Researcher: A lone tryptophan sits among the helices and loops of this site, on a ParB/RepB/Spo0J family partition protein from Nostoc. The binder is a nanobody, numbered sequentially rather than by an antibody scheme.

The target sequence is: MTNIQIKERKVTELHPHPKNDSIYGDEDIEQLAQDIERSKWVKPLIVTPEGTIISEHRRWKAVSSLGWVTVPVEEKEFTDEIAELEALLVLVK

The starting binder is: EVQLVESGGGLVQAGESLRLSCAASGSLSNSGEVGWYRQPPGKQREGVAAIYISGYIQYAESVKGRFAISKANAKNTVYLQMNSLRPEDTAVYYCKVFKGGSSYWGQGTQVTVSS

Here is the predicted structure of the unmutated complex.
Amino acid sequence: MTNIQIKERKVTELHPHPKNDSIYGDEDIEQLAQDIERSKWVKPLIVTPEGTIISEHRRWKAVSSLGWVTVPVEEKEFTDEIAELEALLVLVK
Amino acid sequence: EVQLVESGGGLVQAGESLRLSCAASGSLSNSGEVGWYRQPPGKQREGVAAIYISGYIQYAESVKGRFAISKANAKNTVYLQMNSLRPEDTAVYYCKVFKGGSSYWGQGTQVTVSS
């Protein structure tokens, strides 16, 4: 059984992955923000210890606009750049 | 509620520069995103540049190295410096603020780049 540790990180300490240079459409993020405001919950983001977001960029944008101070994250360390890029390609949405 | 007014658009020749300004009716602090989008003729609106709450700045690949976004919180104003303009940069440019779970948009300013 794998134990997953969920931490809280300040939203201002996180940033998009440099290779994720898509700028998303606002309509999807506005609905997501409304859903988050209603549920008061977000799926934990996957980030590096340095604060680079690997997955759930849209949720980070949404909670940031809502004034959240922290967001739940799962921190993952990658041993090299190729492994990190592979994770970005699989987990970015 | 945030009201946004863009200015600085116009007609220029390829290779020239323009600076766009966007005045906000309220504070730009604590905004999740402040940025610029553009809508080229006959195409969907696309993102150009954004400043996120963390201070991180993102650019569309097509404008990297030519455009620079900045904001002056004391003036409630965001800028887009557009250098080395190309005909494909022709579009209506919109200022956007994403705050409180809502997007606020300006009216748009036309930028036309002739060859």

Modeller: All structures and binding outcomes here are computed, not measured. The binder's CDR2 lies against target W60 and the loop around P16, while CDR3 reaches target D26, I29, E30 and S65. The starting design is the current lead.

Researcher: With S to A at position 102, would the complex be more or less stable?

Modeller: About equally stable, by prediction. Either side chain only grazes target E30, so the hydroxyl seems dispensable. The serine stays.

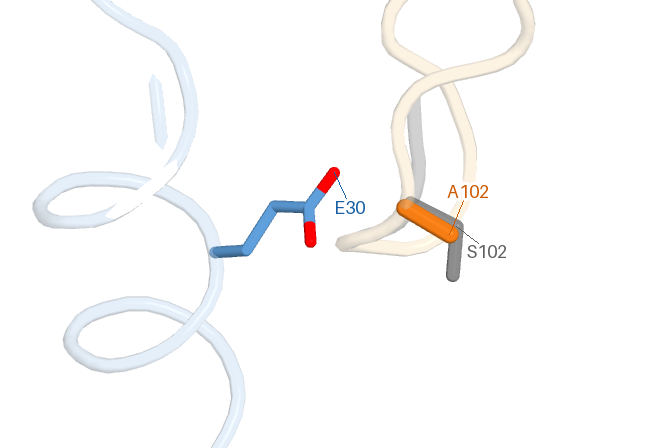
S to A at position 102 beside target E30, with the old side chain gray, the new one orange and target residues blue. Each close-up shows one of several predicted models, with close polar atoms joined by dashes; some don't hold up in repeat predictions, and the text doesn't count them.

Researcher: How do G to R at position 32 and F to I at position 98 together alter the interaction?

Modeller: The predicted interaction is greatly diminished, with no reliable pose. Binder G32 brushes target S64 and S65, while F98 rests against target I29, K61 and S65. Arginine may be too bulky or isoleucine the wrong shape, but the pair doesn't separate these possibilities.

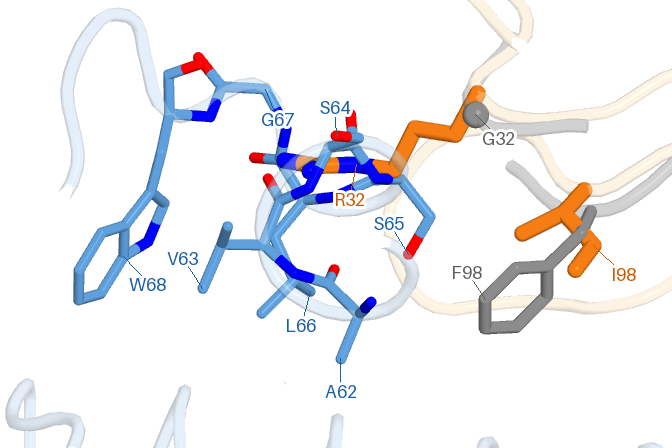
G to R at position 32 and F to I at position 98, laid onto the earlier pose near target S64 and S65.

Researcher: How would F to D at position 98 change engagement?

Modeller: It sharply weakens predicted engagement, and the binder finds no convincing placement. A short, charged group probably cannot replace a ring lying against target I29 and the hydrocarbon stem of K61.

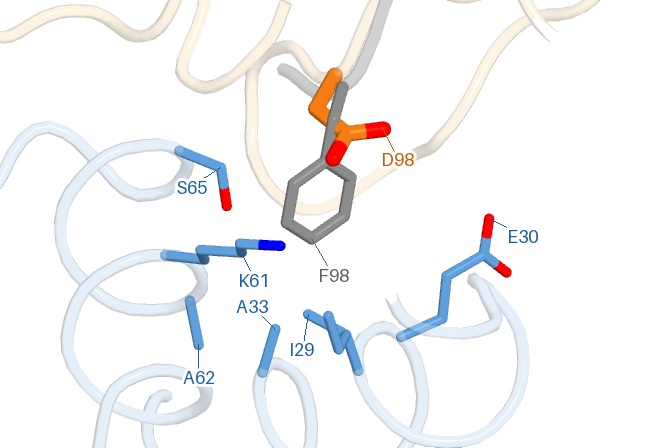
F to D at position 98, laid onto the earlier pose near target I29, K61 and S65.

Researcher: How does F to Q at position 98 compare with the current lead in affinity?

Modeller: It is predicted to fall short. Glutamine keeps contact with target I29 and S65 but loses K61. Binder K96 also loses its salt bridge to target D26, though binder W105 gains a hydrogen bond there. A neutral amide seems only a partial substitute for the ring.

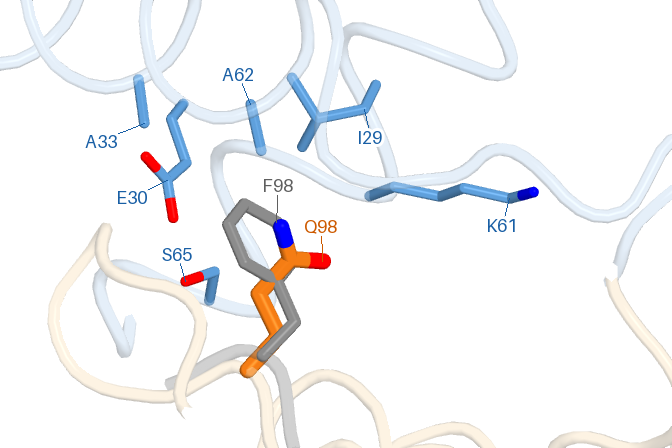
F to Q at position 98, with target I29, K61 and S65.

Researcher: Does G to N at position 100 make a better binder?

Modeller: No, predicted binding is about the same. The hydrogen bond to target S65 runs backbone to backbone, so asparagine can make it too. Glycine stays.

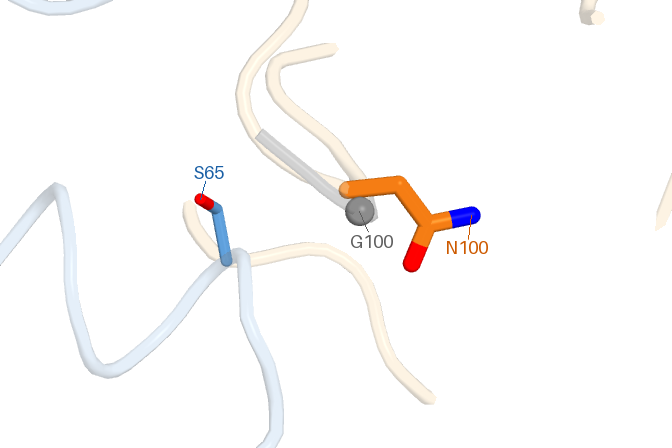
G to N at position 100, with target S65.

Researcher: Would F to E at position 98 make the complex more or less stable?

Modeller: Much less stable in the prediction, with no dependable pose. Glutamate is about glutamine's size yet fares worse, suggesting that charge adds to the cost of losing the ring, despite target K61 nearby.

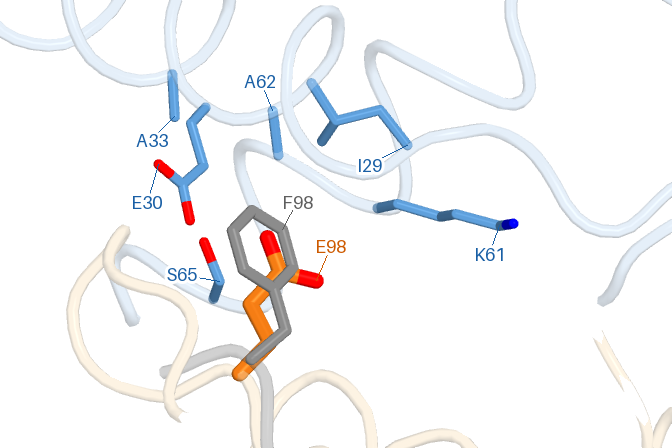
F to E at position 98, laid onto the earlier pose near target I29, E30 and K61.

Researcher: What does G to N at position 32 do to the interaction?

Modeller: It leaves the computed interaction essentially unaltered. Where glycine barely reaches, asparagine hydrogen-bonds to target K61 and S64 and leans on K61 and S65. However, binder Y37, Y52 and K96 lose packing against target I23, K61 and D26 respectively, perhaps cancelling the gain. The variant isn't kept.

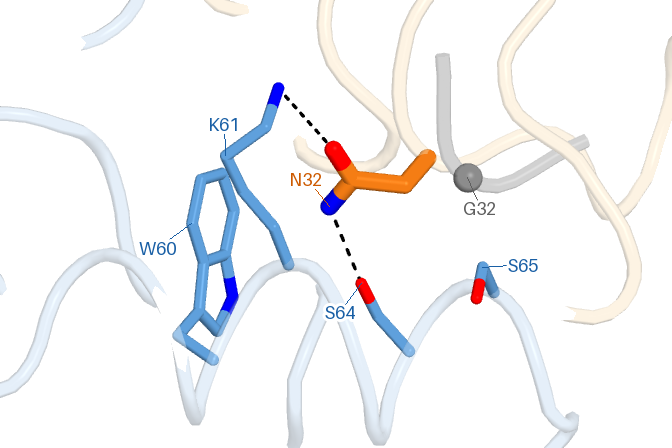
G to N at position 32, with target K61, S64 and S65.

Researcher: How would S to K at position 54 with G to Y at position 101 change engagement?

Modeller: They weaken predicted engagement and leave the pose uncertain. Binder S54 sits against target T12 and hydrogen-bonds to the backbone of L14, while G101 bonds through its backbone to target S65. Either larger side chain could disturb these close approaches.

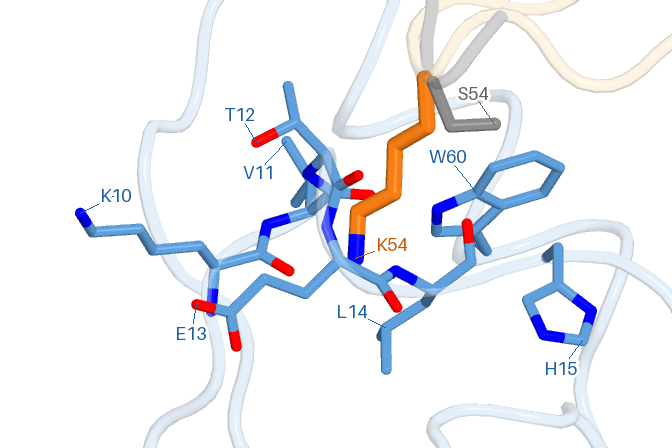
S to K at position 54, laid onto the earlier pose near target T12 and L14.

Researcher: How does G to K at position 101 alone compare with the current lead?

Modeller: Its predicted affinity falls short, again without a trustworthy pose. Glycine may allow a backbone shape that bonds to target S65 and that lysine adopts less easily.

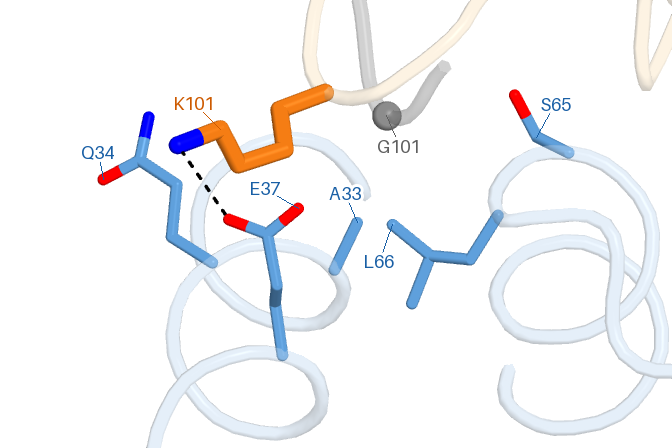
G to K at position 101, with target S65 and L66.

Researcher: Does S to I at position 54 improve the binder?

Modeller: No, it is predicted to be far worse, with no settled placement. Isoleucine has no hydroxyl to offer the backbone of target L14, and its branched bulk may crowd T12.

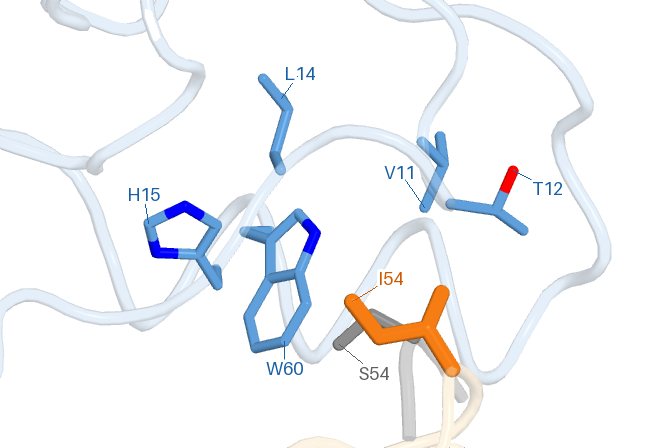
S to I at position 54, with target T12 and L14.

Researcher: With G to A at position 32, is the complex more or less stable?

Modeller: More stable, as modelled. The added methyl turns a glancing contact into packing against target K61, S64 and S65, apparently filling a small gap. Binder E33 also gains contact with target K61, and binder I53 with target V11. This variant becomes the current lead.

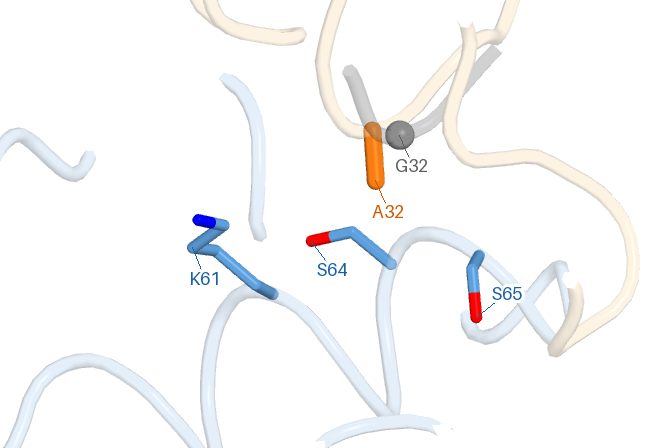
G to A at position 32, with target K61, S64 and S65.

Researcher: How do Y to L at position 59 and G to P at position 101 alter the interaction?

Modeller: The modelled interaction is greatly diminished. Position 59 skims target I23 either way. Proline meets target A33 and L66, but the backbone hydrogen bond to S65 disappears, as does binder I53's contact with target V11. Proline restricts the backbone and lacks an amide hydrogen, making it the likelier cause, though it isn't isolated.

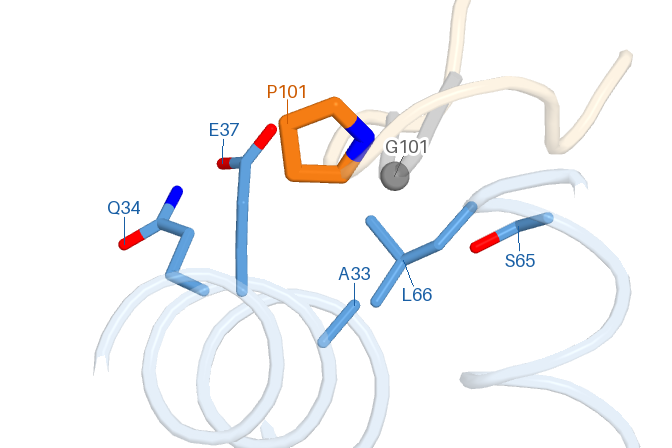
G to P at position 101, with target A33, S65 and L66.

Researcher: How would Y to H at position 56 with Y to L at position 59 change engagement?

Modeller: Predicted engagement is about unchanged, so neither is kept. Histidine's ring lies against target H15 and P16 as tyrosine's does, and leucine still only skims target I23. Tolerance of leucine here adds to the suspicion on proline in the previous variant.

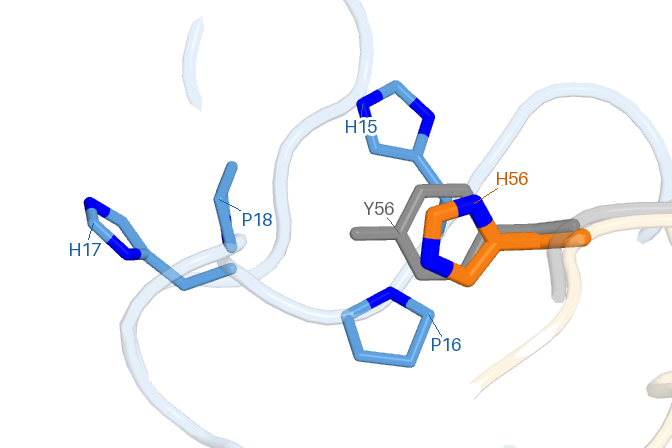
Y to H at position 56, with target H15 and P16.

Researcher: How does A to V at position 32 compare with the current lead?

Modeller: It falls far short in predicted affinity, with no credible pose. Alanine already meets target K61, S64 and S65. Since asparagine is tolerated, the trouble may be valine's branching right beside the backbone rather than size alone.

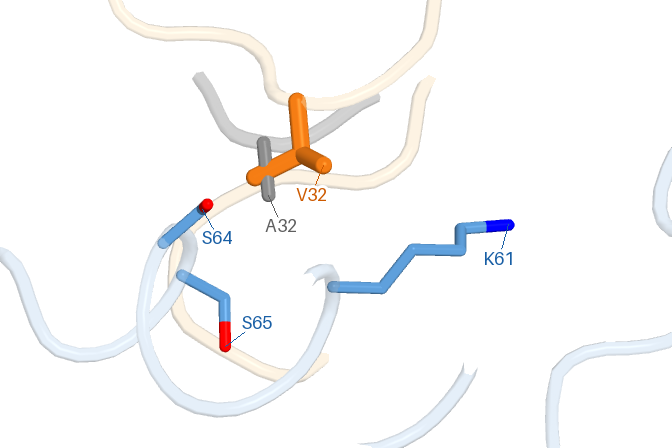
A to V at position 32, with target K61, S64 and S65.

Researcher: Do A to Y at position 32 and S to T at position 103 make a better binder?

Modeller: No, a much worse one by prediction, and its placement is unresolved. Tyrosine plausibly overfills alanine's space, but threonine could also disturb binder S103's hydrogen bonding to target E30.

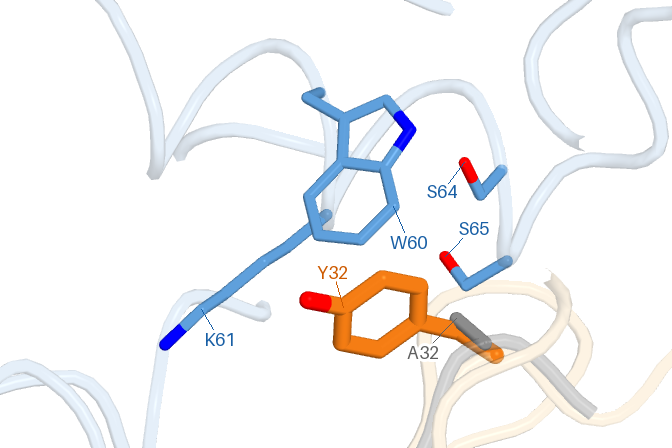
A to Y at position 32, with target W60, K61, S64 and S65.

Researcher: With I to T at position 53 and Y to H at position 59, is the complex more or less stable?

Modeller: Less stable, as computed. Binder I53 nestles against target V11 and S64, whereas threonine only brushes T12 and S64. Histidine loses tyrosine's faint contact with target I23. Lost hydrophobic packing is a reasonable explanation, though either replacement may contribute.

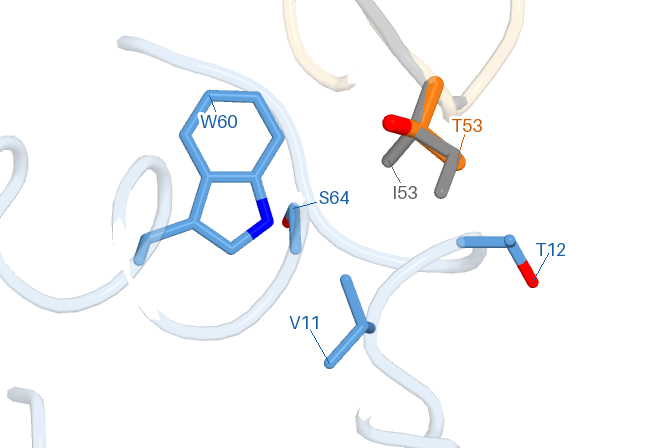
I to T at position 53, with target V11, T12 and S64.

Researcher: How do Q to K at position 58 and S to R at position 102 alter the interaction?

Modeller: The predicted interaction is enhanced. Lysine keeps glutamine's contact with target I23 and its hydrogen bond to the N20 backbone, and adds one to the P18 backbone. Arginine, like serine, hardly reaches target E30. Added positive charge may suit this acidic stretch, but neither replacement can take sole credit. Both enter the current lead.

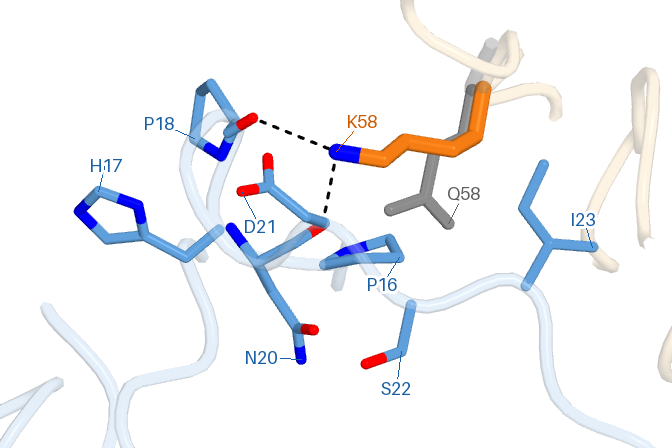
Q to K at position 58, with target P18, N20, D21 and I23.

Researcher: How would S to R at position 103 change engagement?

Modeller: It strengthens predicted engagement and is kept. In the current lead, serine holds target E30 through a backbone hydrogen bond. Arginine preserves that, forms salt bridges with target D26 and E30, bonds to the D26 backbone and lies along D26, I29 and E30. Its long, positive side chain appears well matched to this acidic patch. Binder K58 also gains a backbone hydrogen bond to target Y24.

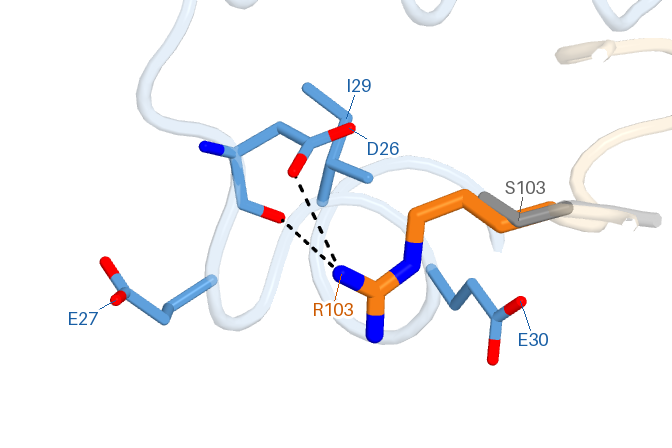
S to R at position 103, with target D26, I29 and E30.

Researcher: Which design is best overall?

Modeller: That one, carrying A32, K58, R102 and R103. It is predicted to bind far better than the start, with moderate confidence in the interface.

Its sequence is: EVQLVESGGGLVQAGESLRLSCAASGSLSNSAEVGWYRQPPGKQREGVAAIYISGYIKYAESVKGRFAISKANAKNTVYLQMNSLRPEDTAVYYCKVFKGGRRYWGQGTQVTVSS

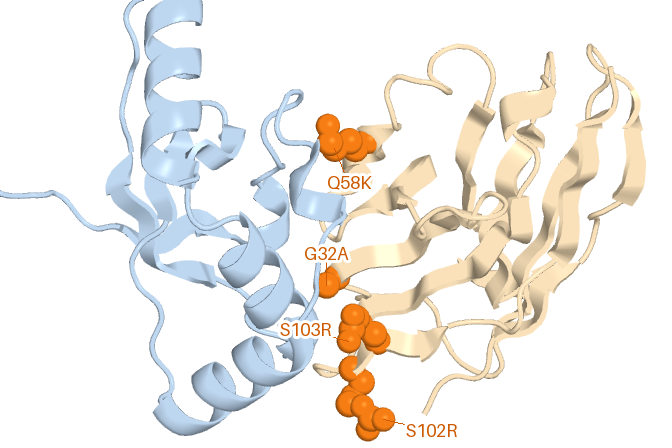
The final complex, with the target pale blue, the binder pale orange and the side chains that differ from the start as orange spheres.

Researcher: What does this target want from a binder?

Modeller: The predictions favor phenylalanine at binder position 98 against target I29 and K61, alanine at 32 against target S64 and S65, and arginine at 103 spanning target D26 and E30. In CDR2, they favor serine at 54 by the target L14 backbone and, less certainly, isoleucine at 53 on target V11 and lysine at 58, which finally pairs with target D21. Binder Y52 on target W60, a ring at 56 on target P16, and K96 on target D26 support the modelled interface, as do backbone bonds from 100 and 101 to target S65.

They disfavor polar and especially acidic replacements at 98, branched or very large side chains at 32, added bulk at 54, and giving up glycine at 101.